# Designing a minibinder for a DOMON-like domain

The target was a DOMON-like domain-containing protein from Alphaproteobacteria.

Target sequence: MEARTAPAPSAVLQPHPGAGETPAAGVEVHIERDGLLLWLRFVVRGEVERIAWPAATAPGRADDLWRHTCFEAFVSTDDGYVEYNLSPSNQWASYRFNGPRIGMRAADEVATVEGLDGAGDMMALEARIALPPGAKRLGLSAVIEGADGAMSYWALAHPSAKPDFHHPDSFVLDLP

Starting binder: MERIGFLQFLDDGEQYDVDVYRDDDGRIVVDVRRGDRRYRFEADDPDDVTIAYLKDVVYRHLRR

This is the structural model for those sequences.
């Protein structure tokens, strides 16, 4: 399924140290910019058969996707940030904030979950997100739900003792 | 026959499911589906079975 020599990932997510055991051994992300779109490929390695993967359904906007296995991006702007939630179910959401969880409302920026693939100990989700005007920095995270219901939280950085993907210190990447 | 990989993707609002198998002779069998429609074939070289290749098969056999 993959090319003979896989490209190096753009980012590696770290599990929050407060999480218990998880079937995921690693989460890597590949990132490419195409104008006002950002392509993302989240690659999960490990005991992927022990991860709960939401079943594919009709694409569309939905809330509460993070309650199950879900991949996320945060794009900062001068006035706040946009959060994107990307589900293996083909559902997605985007929300605009004025600050950490402040002023939450549906964002105009859309996302498309493009597909899910897997082989061996790997599963990967591809998506594209529309970038807001004045996009500056990028945060990346994942919620991984085990088949037993256990949750782990993965992000570029974990500035708090509890998982907090909205913390601005976790938006550590410059957009390409 | 053993499933060695899969791909699920959306194209023009339609959901496609692809499974890749290795048969008892070591050949690679590819099964592409959209709803009730199906196309199954043997791949010549396992190294050529990429995501791009599989999407191209969809375009040639299941989009029209």
């Amino acid at each position: 399924m993959e090319a003979r020599t896989a490209p190096a990932p753009s980012a590696v997510l770290q599990p929050h140290p407060g999480a218990g055991e998880t079937p995921a051994a690693g989460v890597e992300v590949h990132i490419e910019r195409d104008g006002l779109l950002l392509w993302l490929r989240f690659v999960v390695r490990g005991e992927v058969e022990r991860i709960a993967w939401p079943a594919a359904t009709a694409p569309g906007r939905a809330d509460d996707l993070w309650r199950h296995t879900c991949f996320e991006a945060f794009v900062s702007t001068d006035d706040g940030y946009v959060e994107y939630n990307l589900s293996p179910s083909n559902q997605w959401a985007s929300y605009r904030f004025n600050g950490p969880r402040i002023g939450m409302r549906a964002a105009d920026e859309v996302a498309t979950v493009e597909g899910l693939d897997g082989a061996g100990d790997m599963m990967a989700l591809e998506a594209r997100i529309a970038l807001p005007p004045g996009a500056k920095r990028l945060g990346l995270s994942a919620v991984i739900e085990g088949a037993d219901g256990a949750m782990s939280y993965w992000a570029l950085a974990h500035p708090s003792a509890k998982p907090d993907f909205h913390h601005p210190d976790s938006f550590v990447l410059d957009l390409p | 026959m053993e499933r060695i990989g899969f791909l699920q993707f959306l194209d023009d609002g339609e959901q496609y499911d692809v499974d890749v198998y290795r048969d008892d002779d070591g050949r690679i069998v590819v099964d592409v589906r959209r709803g009730d429609r199906r196309y199954r074939f043997e791949a010549d070289d396992p190294d050529d079975v990429t995501i791009a290749y599989l999407k191209d098969v969809v375009y040639r056999h299941l989009r029209r």

All structures and binding effects described here were predicted by computer, and none was measured at the bench.

## 1. G5L

The starting binder served as the first template, the best design so far on which changes were made. G5L replaced its Gly5, in the first strand, which grazed target Met1, Gly118 and Ala119. The predicted effect was strongly negative, and no reliable binding mode emerged. A branched, greasy side chain may have suited this spot poorly.

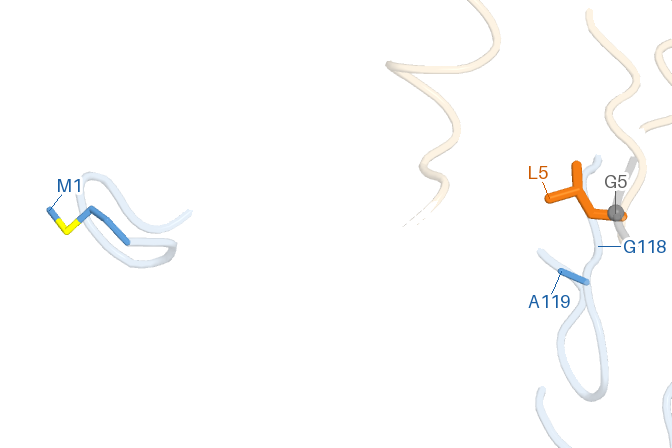
G5L near target Met1, Gly118 and Ala119, with the old side chain in gray, the new one in orange and target residues in blue. These views use one predicted model apiece and draw its polar contacts as dashes; a bond that most other predictions lack is treated as absent in the text.

## 2. I4F, Q15E, L54Y

Binder Gln15, in the second strand, hydrogen-bonded to target Asn90. Binder Ile4 only brushed target Ala119 and Gly120, as the helix residue Leu54 did target Met1. The calculation strongly disfavored the variant and could not place it with confidence. Glutamate cannot donate a side-chain hydrogen bond as glutamine does, but either new ring could also have been responsible.

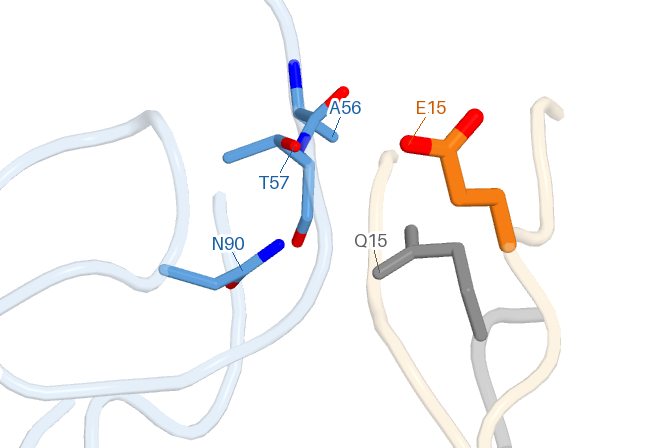
Q15E with target Ala56, Thr57 and Asn90.

## 3. V49R

Val49, in a binder loop, had marginal contact with target Met1. Arginine here had a negative predicted effect, leaving the docking uncertain. So faint a contact did not explain the loss.

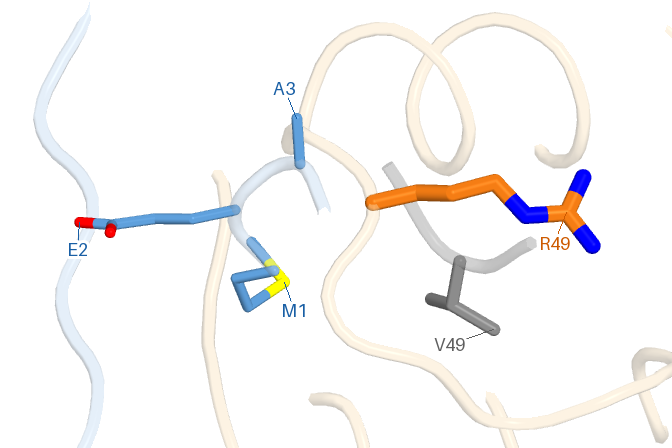
V49R laid onto the template's pose, near target Met1, Glu2 and Ala3.

## 4. I4V

This change trimmed a methyl group from binder Ile4, in the first strand, which skimmed target Ala119 and Gly120. It was disfavored by the calculation, and no dependable complex resulted. The missing methyl might have mattered to the binder's own packing.

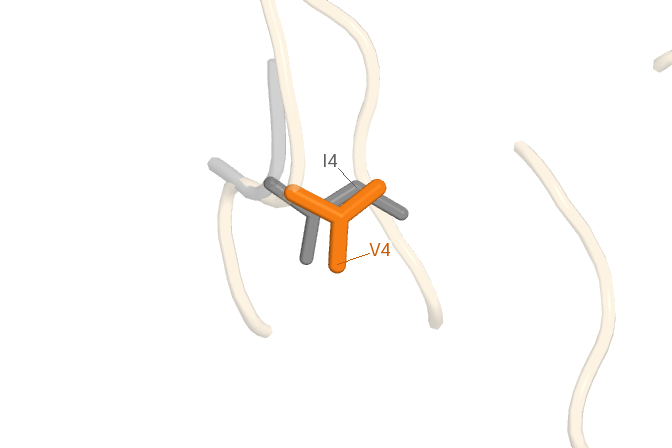
I4V, with no target residue close enough to draw.

## 5. I51M

Ile51, in the binder's helix, rested against target Asp117. With methionine, the predicted effect was strongly negative. The binder had no settled position, perhaps because a flexible chain held the helix against the target less well than compact, branched isoleucine.

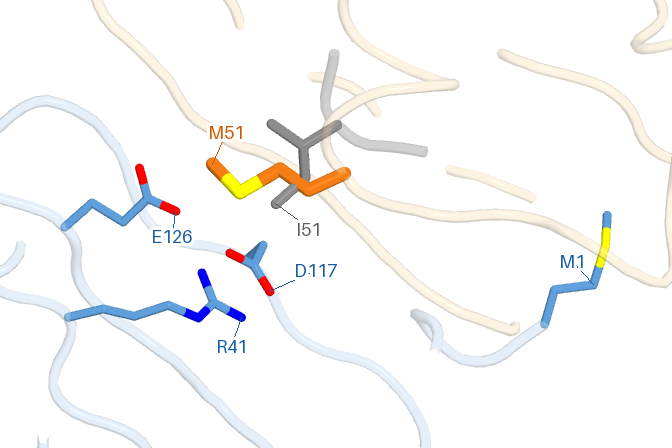
I51M among target Met1, Arg41, Asp117 and Glu126.

## 6. Q8H, F9Y, V20T

In the binder's first strand, Gln8 paired its backbone with target Leu116, and Phe9 lightly touched target Glu114 and Gly115. Val20, in its second strand, just reached target Met1. The combination was heavily disfavored by the calculation and gave no trustworthy pose. Polar threonine may have weakened the fold, though none of these changes was tested alone.

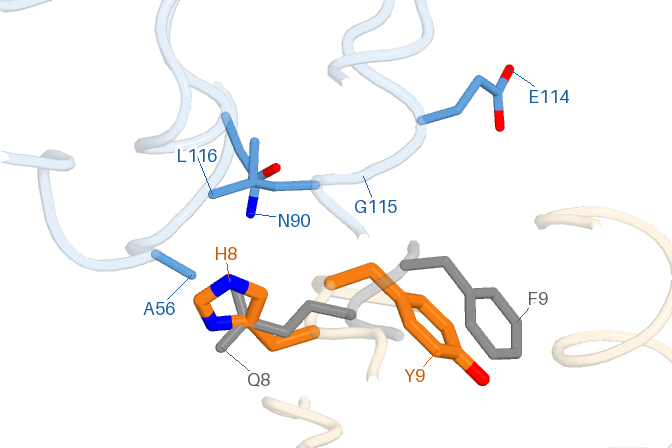
Q8H and F9Y with target Ala56, Asn90, Glu114, Gly115 and Leu116.

## 7. G5S, L10R, V20P

Binder Leu10 lay against target Pro59 and Asn90 and shared a backbone hydrogen bond with target Glu114. Binder Gly5 and Val20 were peripheral. The predicted effect was large and negative, with no clear binding mode. Proline lacks the backbone NH used in strand pairing, making V20P one suspect; the charge replacing Leu10 was another.

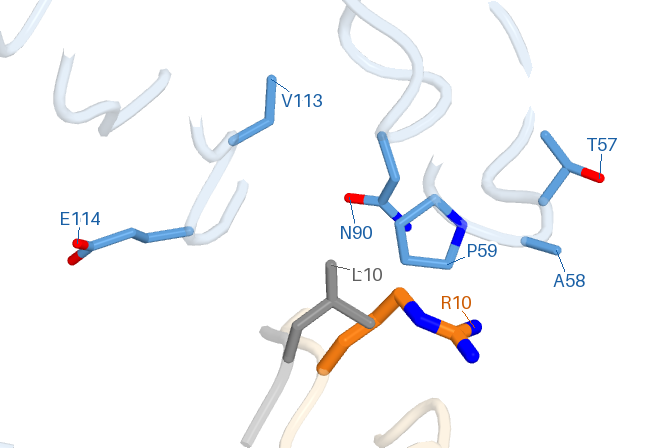
L10R with target Pro59, Asn90, Val113 and Glu114.

## 8. I4M, L7H, F9M

All three changes fell in the binder's first strand, where Leu7 leaned on target Asp117 while Ile4 and Phe9 hardly met the target. The calculation strongly disfavored them, and the placement was unreliable. Together they may have removed hydrophobic support that steadied the strand.

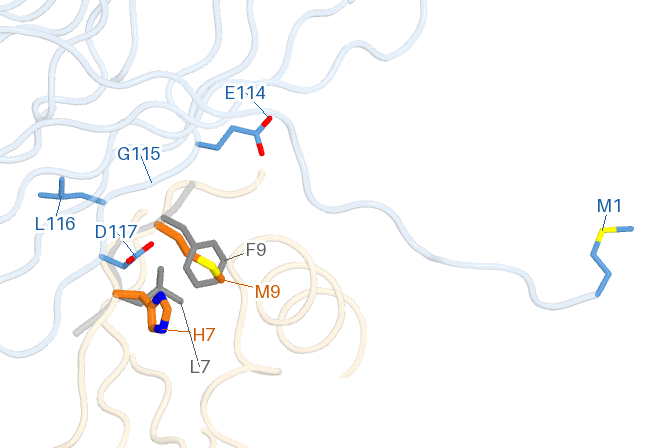
L7H and F9M near target Met1 and the stretch from Glu114 to Asp117.

## 9. L54Q

Leu54, in the binder's helix, made only glancing contact with target Met1. Its change to glutamine had a negative predicted effect. No convincing complex was found, and the interface offered little explanation, although a polar amide could have disturbed packing within the binder.

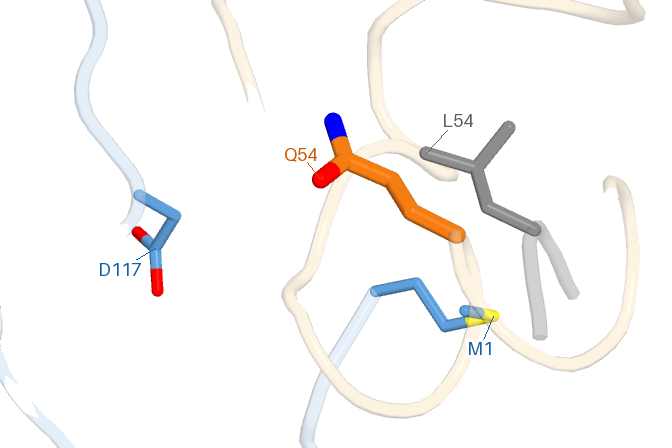
L54Q near target Met1 and Asp117.

## 10. F6Y

Binder Phe6 sat against target Leu116, Asp117, Gly118 and Met123, with its backbone hydrogen-bonded to that of Gly118. Adding a hydroxyl to the ring was strongly disfavored by the calculation. The docking became doubtful, suggesting that this largely nonpolar patch had no room or partner for a polar tip.

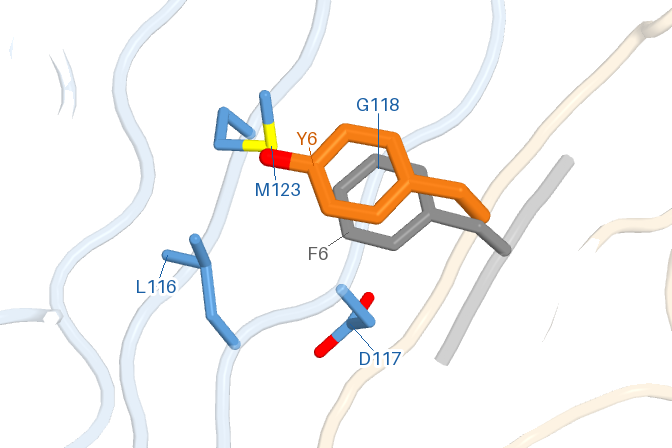
F6Y with target Leu116, Asp117, Gly118 and Met123.

## 11. F6I

Here isoleucine replaced the same binder ring, which covered target Gly118 and Met123. The predicted effect was strongly negative, with no secure pose. Hydrophobicity alone seemed insufficient. Glycine leaves a strand's surface open, and a flat ring probably covered it better than a short, branched chain.

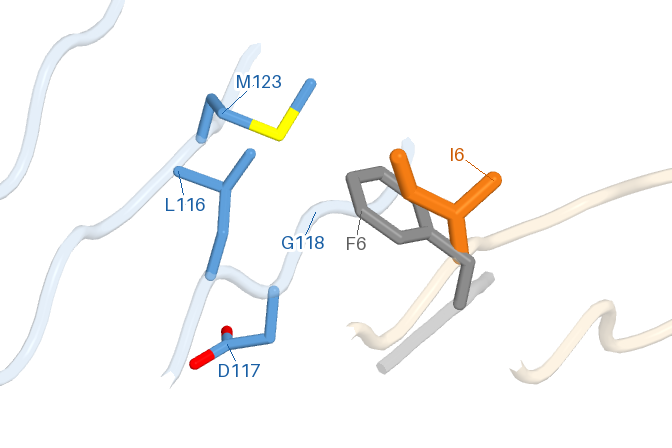
F6I beside target Leu116, Asp117, Gly118 and Met123.

## 12. F6L, L7F, L10K

This variant changed binder Phe6 over target Gly118 and Met123, binder Leu7 beside target Asp117, and binder Leu10 against target Pro59 and Asn90. It was sharply disfavored by the calculation and could not be docked reliably. Losing the ring at position 6 was a plausible cause, but the other changes could have contributed.

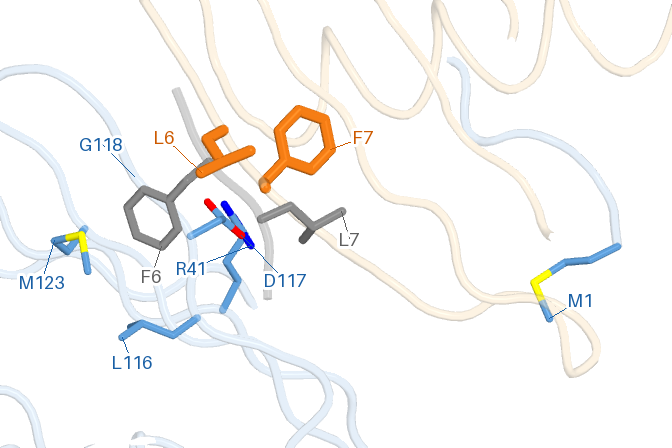
F6L and L7F with target Arg41, Leu116, Asp117, Gly118 and Met123.

## 13. F6K, L7A, Q8E

Binder Phe6, Leu7 and Gln8 ran alongside target Leu116 to Gly118, held by backbone hydrogen bonds. Replacing all three had a large negative predicted effect, and the binding geometry was unresolved. Lost nonpolar packing or an added negative charge near an acidic target strand could each have played a part.

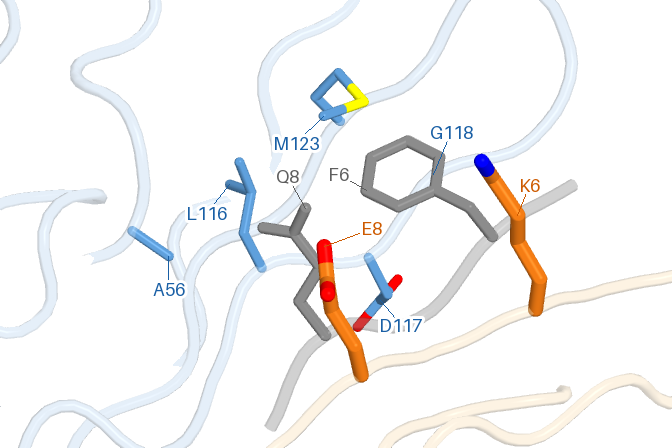
F6K and Q8E with target Ala56, Leu116, Asp117, Gly118 and Met123.

## 14. I4W, F9I, L10Y

Binder Ile4 and Phe9 lay at the fringe of the interface, whereas Leu10 engaged target Pro59, Asn90 and Glu114. The calculation heavily disfavored this set and produced no credible complex. Tryptophan's bulk or tyrosine's hydroxyl may have been hard to accommodate, but the effects could not be separated.

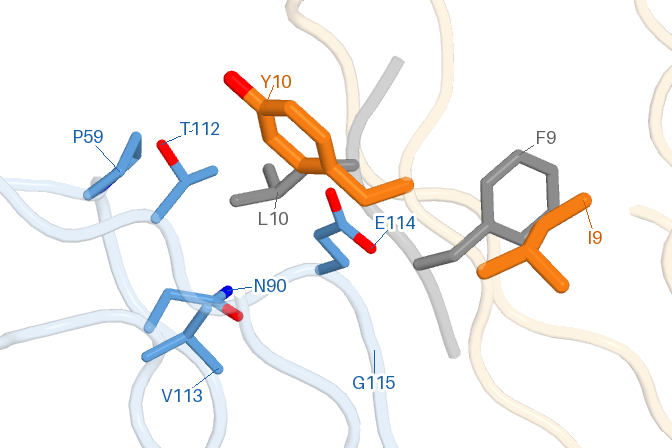
L10Y and F9I laid onto the template's pose, near target Pro59, Asn90, Val113, Glu114 and Gly115.

## 15. L10F

Phenylalanine replaced binder Leu10, which touched target Pro59 and Asn90 and paired with the backbone of target Glu114. The predicted effect was strongly positive, and this variant became the template.

The new ring lay on target Pro59, and other contacts rearranged. Binder Gln8 now packed against target Leu116, which binder Phe6 released. Binder Ile51 traded target Asp117 for Gly115, and binder Lys55 formed a salt bridge with target Glu114. As the only change, L10F earned the credit. A broader nonpolar surface probably fitted the target's loops better and seated the helix more favorably.

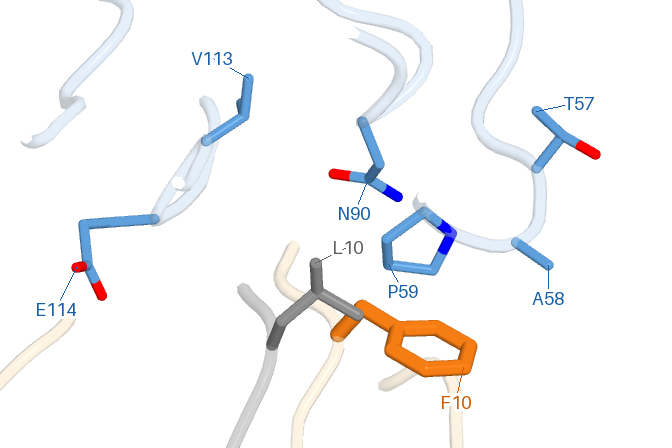
L10F with target Pro59, Asn90, Val113 and Glu114.

## 16. G5R, Q8K, F9V

In the template carrying Phe10, Gln8 met target Leu116 through packing and a backbone hydrogen bond. Binder Gly5 grazed target Met1, Gly118 and Ala119, and binder Phe9 brushed target Glu114 and Gly115. The calculation strongly favored the variant, so all three changes joined L10F in the template.

The pose shifted. Binder Arg5 formed a salt bridge with target Asp117 and rested on target Ala119. Binder Lys8 kept the backbone bond and reached target Ala56, while binder Val9 stayed peripheral. Binder Phe10 left target Pro59 for Ala56, Asn90 and Val113, and binder Gln15 lost its hydrogen bond to target Asn90. Added positive charge plausibly complemented the acidic target strand, though no single change could be credited.

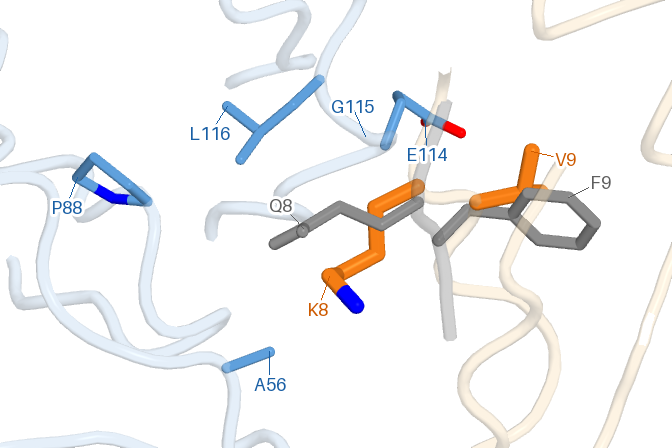
Q8K and F9V with target Ala56, Pro88, Glu114, Gly115 and Leu116.

## 17. F6R

In the updated template, Phe6 covered target Gly118 and Met123 and paired with the Gly118 backbone. Arginine was disfavored by the calculation. The backbone bond survived but the packing vanished, suggesting that this site needed a nonpolar ring more than another positive charge.

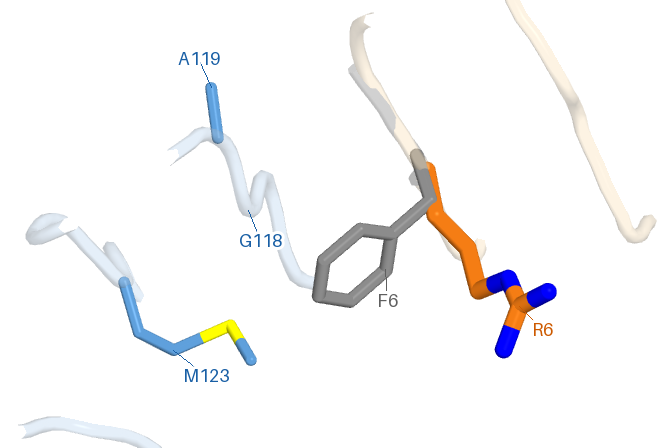
F6R with target Gly118, Ala119 and Met123.

## 18. Q15K

Binder Gln15 now lay against target Ala56 and hydrogen-bonded to the backbone of target Thr57. The predicted effect of lysine was roughly neutral, and the template kept glutamine. Binder Lys15 lacked the hydrogen bond and scarcely reached target Ala56, and binder Lys8 lost its packing there too. Either these contacts contributed little or the extra charge offset their loss.

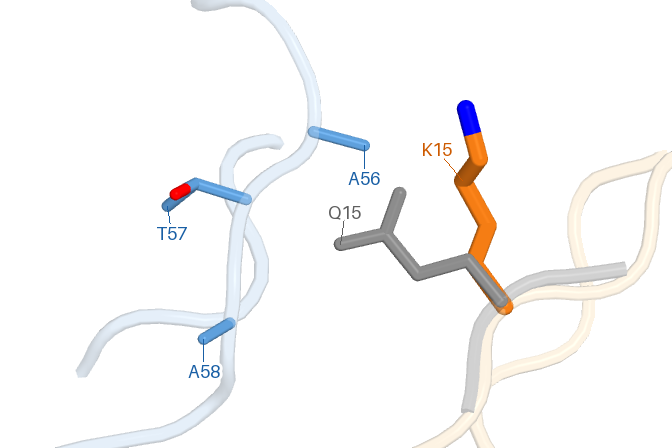
Q15K beside target Ala56, Thr57 and Ala58.

## 19. R5M, Q15N, K55D

Binder Arg5 and Lys55 formed salt bridges with target Asp117 and Glu114, respectively, while binder Gln15 met target Ala56 and Thr57. Changing them together had a strongly negative predicted effect and left no reliable pose. Removing one positive charge and reversing another likely spoiled the electrostatic match, although the shorter amide at position 15 may also have mattered.

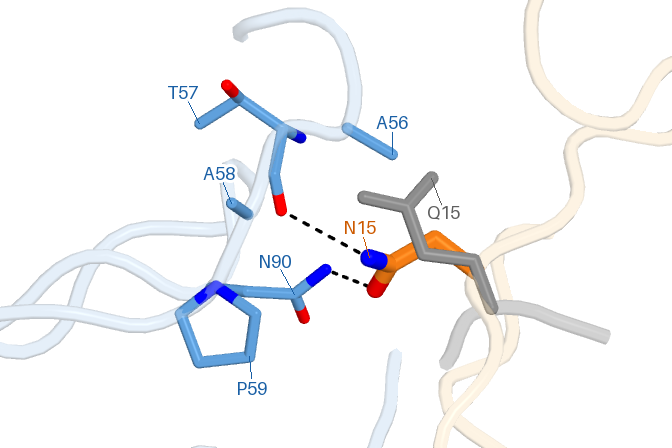
Q15N with target Ala56, Thr57, Ala58, Pro59 and Asn90.

## The resulting design and what the predictions favored

The best design was variant 16, carrying G5R, Q8K, F9V and L10F. The calculation strongly favored it over the start and modelled its interface with confidence.

Final binder: MERIRFLKVFDDGEQYDVDVYRDDDGRIVVDVRRGDRRYRFEADDPDDVTIAYLKDVVYRHLRR

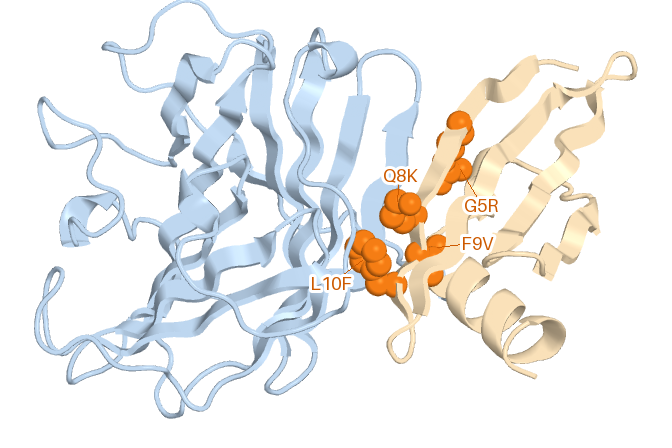
The final complex, with the target in pale blue, the binder in pale orange and side chains that differ from the start as orange spheres.

The predictions favored a binder strand paired with the target's strand, with backbone hydrogen bonds from binder positions 6, 8 and 10 to target Gly118, Leu116 and Glu114. Phenylalanine was preferred at both ends. Binder Phe6 covered target Gly118 and Met123, while binder Phe10 nestled among target Ala56, Asn90 and Val113 to Gly115.

Around this pairing, the favored design placed positive charges opposite the target's acids, with binder Arg5 at target Asp117 and binder Lys55 at target Glu114, although neither was tested alone. Branched hydrophobic residues added packing, binder Leu7 against target Asp117 and binder Ile51 against target Glu114, Gly115 and Glu126. Binder position 15 accepted either glutamine or lysine.

The predictions argued against tyrosine, isoleucine or arginine at binder position 6, leucine at 5, methionine at 51 and, less certainly, an acid at 55. They also gave reason for care with binder Ile4, Val49 and Leu54, where single changes were disfavored even though those residues hardly touched the target.